Biochemist: Our target is a thioredoxin family protein from Burkholderiales, and the site is a patch of loops with a short stretch of helix. The design is a helical minibinder of 68 residues.

Target: MLVACLCAGWCRVCDGYHEVFAALREQHPDWRFVWVDIEDDAELVDDLEVETFPTLLVGRGRELLFIGPLTPQLATAQRLLTSLQDAADPPAEAGPAAKALLARLQSSC

Starting binder: SRMLIALMRRVPDALMRMGGLSRQEFLYLFENTMYREILRDPRLKRYFMSLSTKEKKRIIEQFLAENQ

Modelled complex:
Amino acid sequence: MLVACLCAGWCRVCDGYHEVFAALREQHPDWRFVWVDIEDDAELVDDLEVETFPTLLVGRGRELLFIGPLTPQLATAQRLLTSLQDAADPPAEAGPAAKALLARLQSSC
Amino acid sequence: SRMLIALMRRVPDALMRMGGLSRQEFLYLFENTMYREILRDPRLKRYFMSLSTKEKKRIIEQFLAENQ
């Protein structure tokens, strides 16, 4: 499983989410957790337009399971990740830009 | 410029009328509402994207402090 948090360096809400993201990583040591800054990592983000921060992207291999905004609360993210881990079916809709970002993240190291 | 200043005043005023918001909830709604409005206006988007990260932070922090 790959979990990416999409944020911006100027966003104060994102500053507080680092701690939540670290806690999630500790609970899933086998998963990849990647922090993506839409300005510093613009080449990865490419044409995906992120309108809300923080935005979470979750993939299983190249299969996009979730992309969407979450409030910066640990319990909300924990429930989401548990639900996605057990899901048999992918989300009904996923844009090509979000799938391309997942593919680029899976191709890096 | 004038559009960004007007936006940064209008958004907090609307949020304060909702009532009952914690500081964290206010911050979340303020930043995300402001950013969404910036993206909807090509001139404002161009101006905001031309600013450094420090400049963006300074503007946001200054306006948040003025609403306390």

Structural biologist: All the structures and binding effects here are model predictions, not experimental findings.

Biochemist: Should mutating the binder's tyrosine 35 to lysine make binding worse?

Structural biologist: Yes, far worse in the prediction. Tyr35, on helix 2, rests against the target's Trp10, Glu51 and Phe53. With lysine, the binder cannot be placed reliably, perhaps because a flexible, charged chain cannot replace a broad ring.

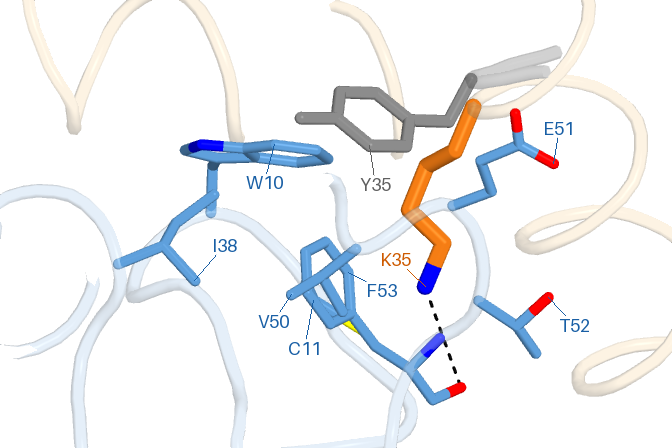
Tyrosine 35 to lysine, with the old side chain gray, the new one orange, and target residues including Trp10, Glu51 and Phe53 blue. These views use one predicted model apiece and draw its polar contacts as dashes; the discussion ignores those that don't recur across predictions.

Biochemist: Does phenylalanine 48 to valine hold the target more firmly?

Structural biologist: No, less firmly, as modelled. Phe48, on helix 3, touches the target's Trp10. Valine probably falls short of it, and the binding geometry becomes uncertain.

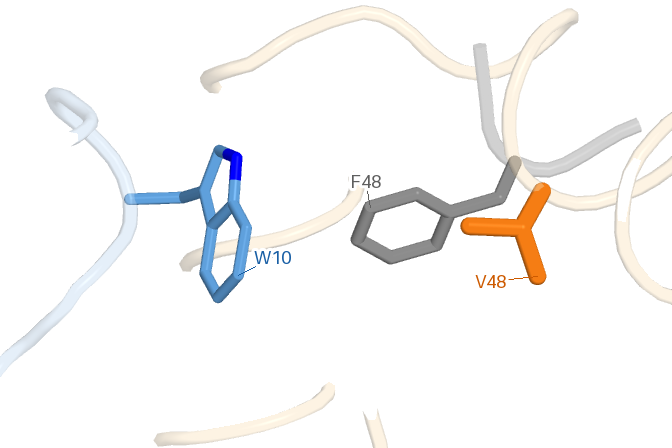
Phenylalanine 48 to valine, with target Trp10.

Biochemist: Glutamine 24 to glutamate: tighter, looser or the same?

Structural biologist: Predicted tighter, making this the running best. Neither residue at this helix 2 position keeps a contact with the target, so the contacts don't explain the gain.

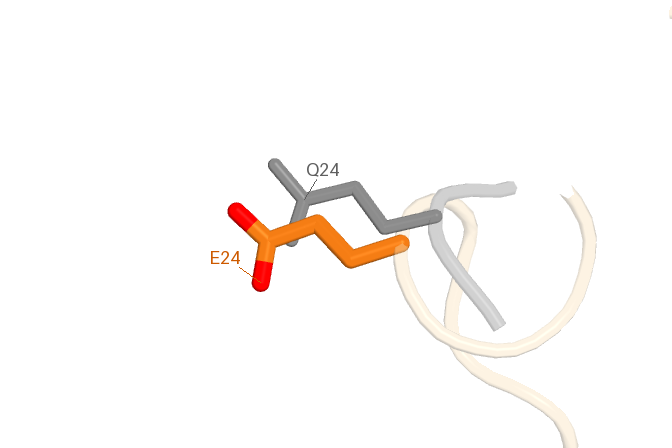
Glutamine 24 to glutamate, with no target residue close enough to draw.

Biochemist: Is arginine 36 to valine with lysine 56 to alanine an upgrade or a downgrade?

Structural biologist: A large predicted downgrade, with no dependable pose. Arg36 only grazes the target's Glu51, whereas Lys56, on helix 4, lies against target Trp10 and forms a salt bridge with Glu39. I suspect the lost lysine, but this variant doesn't separate the mutations.

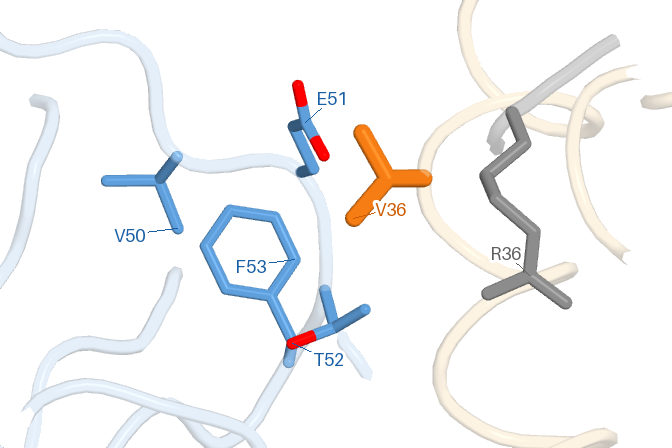
Arginine 36 to valine, with target Val50 through Phe53.

Biochemist: Should tyrosine 28 to tryptophan, asparagine 32 to serine and isoleucine 60 to alanine together bind worse than the running best?

Structural biologist: Yes, the model says far worse. Tyr28 meets the target's Val13, Thr71 and Pro72; Asn32 touches its Thr52 and hydrogen-bonds to its Phe53 backbone; Ile60 leans on its Trp10. The variant finds no convincing placement, and no single mutation can be blamed.

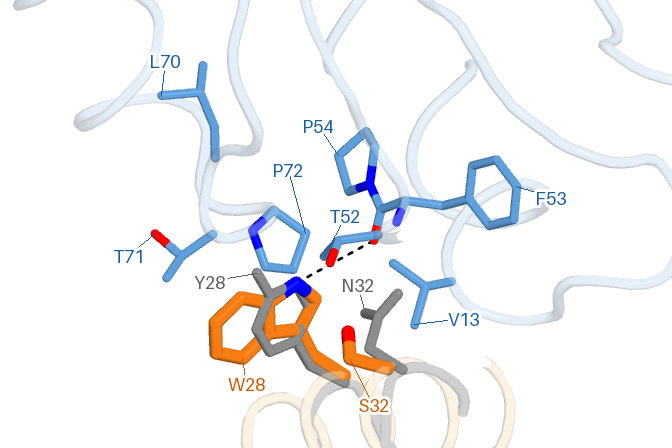
Tyrosine 28 to tryptophan and asparagine 32 to serine, with target residues including Val13, Phe53 and Pro72.

Biochemist: Does lysine 56 to tryptophan give a firmer hold?

Structural biologist: No, a far weaker one is expected, and the pose is unreliable. Tryptophan offers nonpolar surface but cannot keep the salt bridge to the target's Glu39, and its bulk may crowd target Trp10.

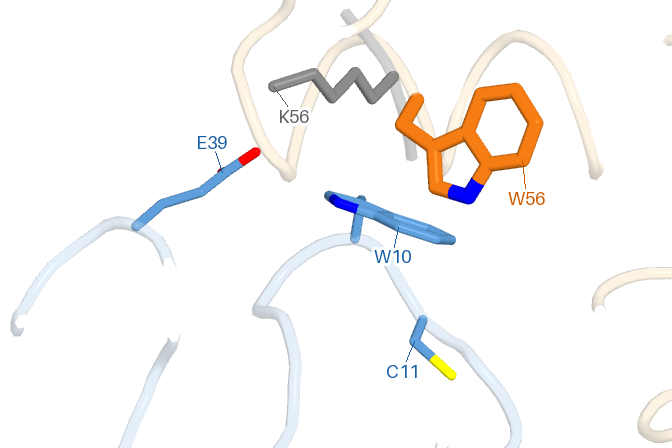
Lysine 56 to tryptophan, laid onto the earlier design's pose, with target Trp10, Cys11 and Glu39.

Biochemist: What is the verdict on leucine 27 to glutamine?

Structural biologist: About the same predicted binding, so leucine stays. Both side chains sit against the target's Arg12 and Val13, suggesting that this helix 2 position tolerates polarity.

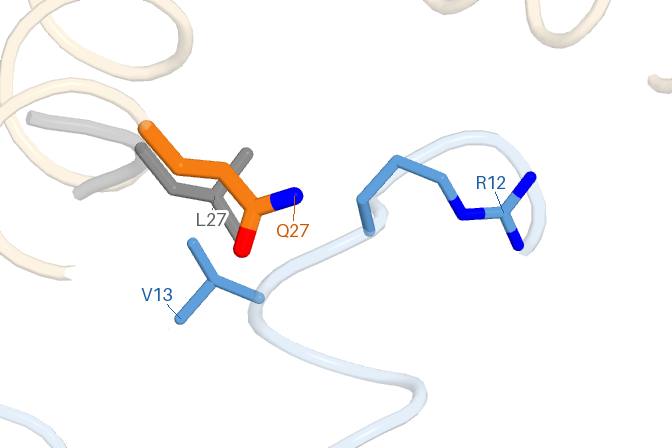
Leucine 27 to glutamine, with target Arg12 and Val13.

Biochemist: Is tyrosine 35 to glutamate an upgrade or a downgrade?

Structural biologist: A steep computed downgrade, without a trustworthy pose. Both charges fare badly here, which points to losing the ring against the target's Trp10 and Phe53 as the shared problem.

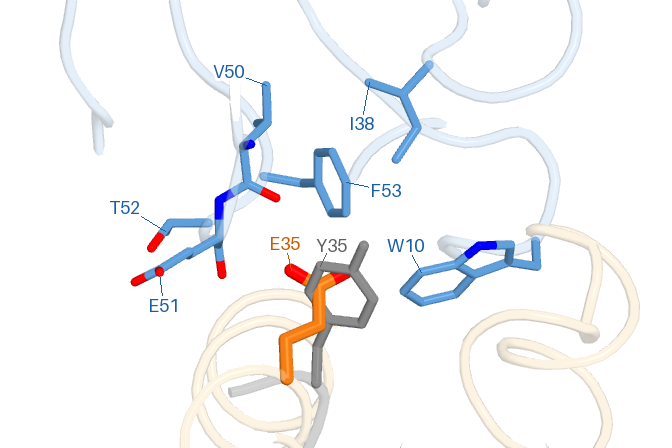
Tyrosine 35 to glutamate, laid onto the earlier design's pose, with target residues including Trp10, Glu51 and Phe53.

Biochemist: Should glutamate 31 to serine bind worse?

Structural biologist: Yes, it is predicted to. Glu31, on helix 2, lies against the target's Cys11 and Arg12 and hydrogen-bonds to the backbone of Arg12 and Val13. Serine, apparently too short, loses those bonds and only brushes Cys11 and Val13.

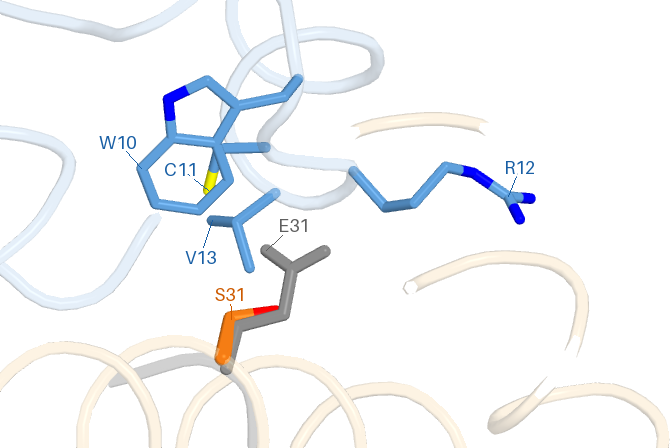
Glutamate 31 to serine, with target Trp10 through Val13.

Biochemist: Does glutamate 31 to tyrosine bind more firmly?

Structural biologist: Yes, far more firmly in the model, and it becomes the running best. Tyrosine gives up the backbone hydrogen bonds but spreads across the target's Trp10, Cys11, Arg12 and Val13. That broader fit seems to outweigh other shifts: binder Leu27 loosens from Arg12 and Val13, Tyr28 leaves Val13, and binder Arg23 now sits near the similarly charged Arg12.

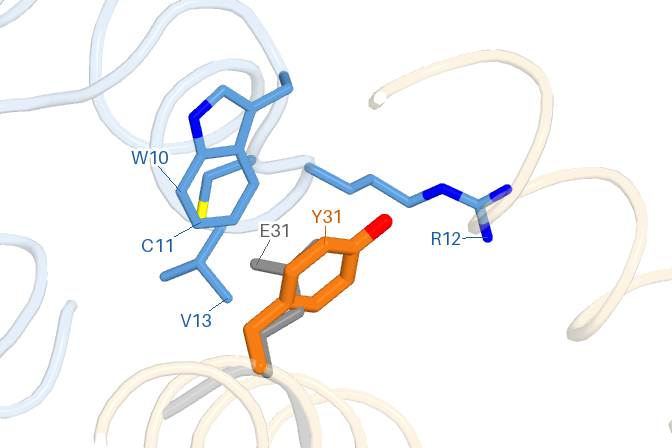
Glutamate 31 to tyrosine, with target Trp10 through Val13.

Biochemist: Methionine 8 to leucine, leucine 27 to aspartate and leucine 29 to glutamate: tighter, looser or the same?

Structural biologist: Much the same by prediction, so they aren't adopted. Positions 8 and 29 make no lasting target contact. Asp27 forms a salt bridge with the target's Arg12 while binder Glu61 loses its own, possibly an even trade. Binder Tyr28 and Met34 also pick up target Val13 and Trp10, respectively.

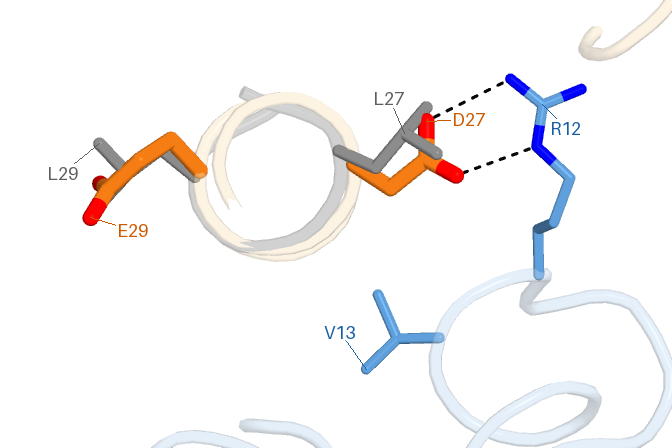
Leucine 27 to aspartate and leucine 29 to glutamate, with target Arg12 and Val13.

Biochemist: Is tyrosine 31 to methionine an upgrade or a downgrade?

Structural biologist: A large modelled downgrade. Methionine reaches the same target residues, so the flat ring may simply fit better. Elsewhere, the binder gains packing against target Arg12 and Val13, and its Glu61 is no longer near the like-charged target Asp15, but its Lys57 loses a salt bridge to that aspartate.

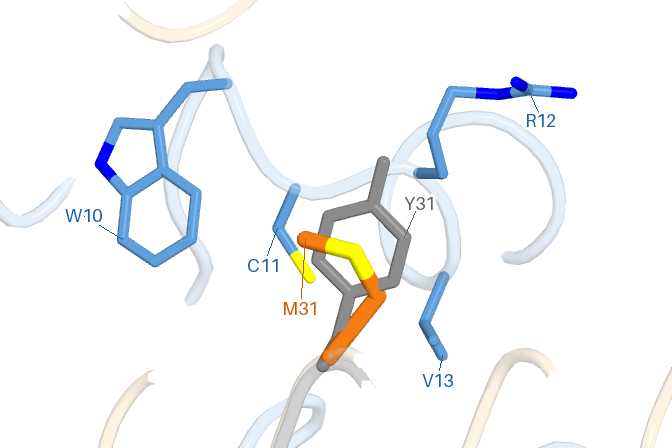
Tyrosine 31 to methionine, with target Trp10 through Val13.

Biochemist: Should methionine 8 to leucine with leucine 27 to aspartate bind worse than the running best?

Structural biologist: No, it computes as about the same and isn't kept. Asp27 again replaces Glu61 as the partner of target Arg12. The contacts shift just as they do with Glu29 included, so that mutation seems to matter little here.

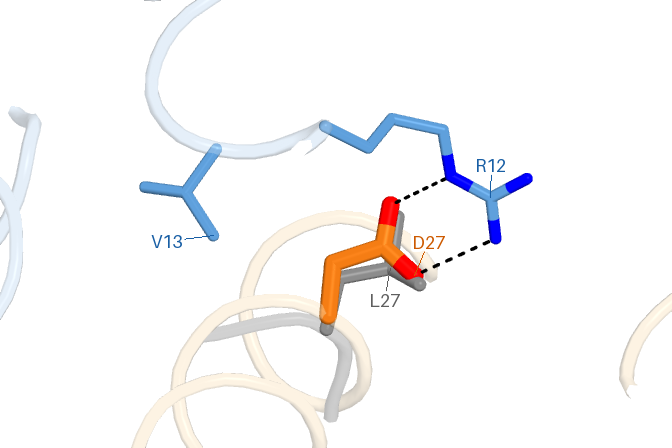
Leucine 27 to aspartate, with target Arg12 and Val13.

Biochemist: Do valine 11 to isoleucine, leucine 27 to aspartate and leucine 29 to glutamate hold the target more firmly?

Structural biologist: Yes, the predicted hold is firmer, and all three join the running best. Target Arg12 makes the same exchange of partners, while binder positions 11 and 29 have no stable target contact. Comparison with the earlier variants points toward helix 1, which here has Ile11 and retains Met8, but the contacts don't show why.

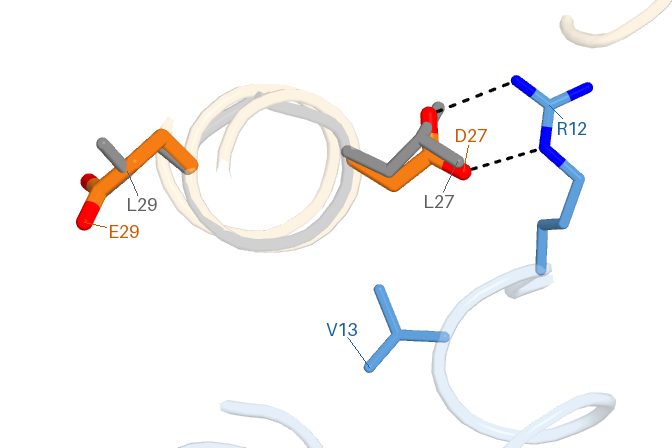
Leucine 27 to aspartate and leucine 29 to glutamate, beside target Arg12 and Val13.

Biochemist: What is the verdict on proline 12 to tyrosine with arginine 23 to glutamate?

Structural biologist: Tighter, as computed, and both carry forward. Neither new residue steadily touches the target. Replacing Arg23 may relieve repulsion from the target's Arg12, and replacing proline may steady helix 1, but their contributions aren't separated.

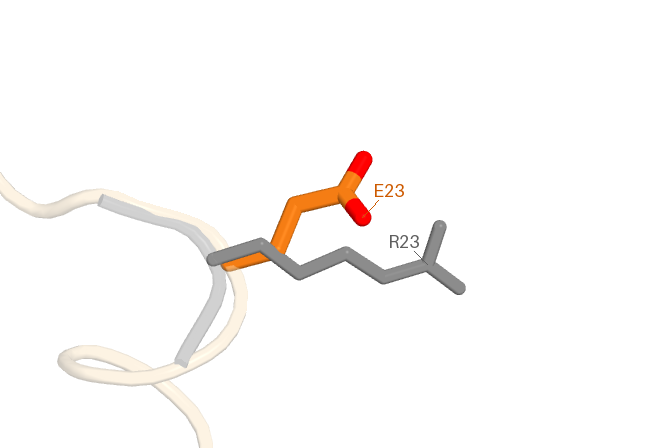
Arginine 23 to glutamate, with no target residue close enough to draw.

Biochemist: Is asparagine 32 to tyrosine an upgrade or a downgrade?

Structural biologist: A large downgrade in predicted binding. Tyrosine still touches the target's Thr52 but loses the hydrogen bond to its Phe53 backbone. Binder Tyr28 also leaves target Thr71 and Pro72, and Leu39 leaves target Glu51, as though the ring wedges helix 2 away.

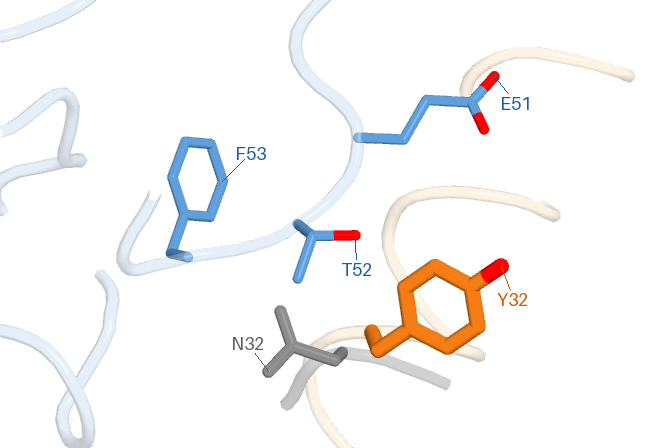
Asparagine 32 to tyrosine, with target Glu51, Thr52 and Phe53.

Biochemist: Should tyrosine 28 to methionine bind worse?

Structural biologist: Yes, far worse, the model suggests. Methionine touches the target's Val13 instead of Thr71 and Pro72. Aromatic rings often sit well against proline, which may be what is lost.

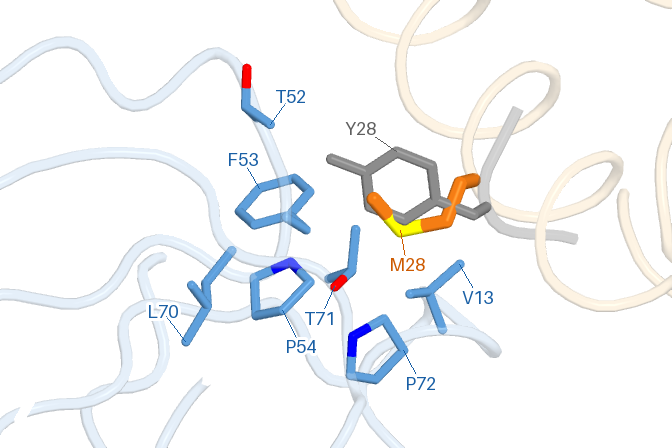
Tyrosine 28 to methionine, with target residues including Val13, Thr71 and Pro72.

Biochemist: Which design is best overall?

Structural biologist: The one carrying Ile11, Tyr12, Glu23, Glu24, Asp27, Glu29 and Tyr31, predicted to bind far better than the start.

Its sequence: SRMLIALMRRIYDALMRMGGLSEEEFDYEFYNTMYREILRDPRLKRYFMSLSTKEKKRIIEQFLAENQ

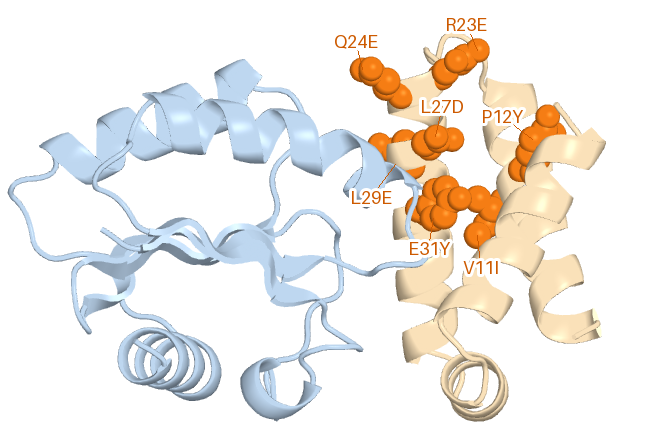
The whole final complex, with the target pale blue, the binder pale orange, and side chains that differ from the start as orange spheres.

Biochemist: What does this target want from a binder?

Structural biologist: The predictions favor aromatic rings along helix 2: Tyr28 against the target's Thr71 and Pro72, Tyr31 across its Trp10 through Val13, and Tyr35 against its Trp10 and Phe53. Between them, they favor a compact Asn32 that hydrogen-bonds to the target's backbone.

They also favor surrounding the target's Trp10, with a large hydrophobic side chain at binder position 48 and a lysine at 56 that also pairs with target Glu39. Position 27 is tolerant, and acidic residues suit the early part of helix 2, though only Glu24 shows a benefit by itself. They argue against trading the interface rings for small or flexible side chains, or putting bulky rings at 32 and 56.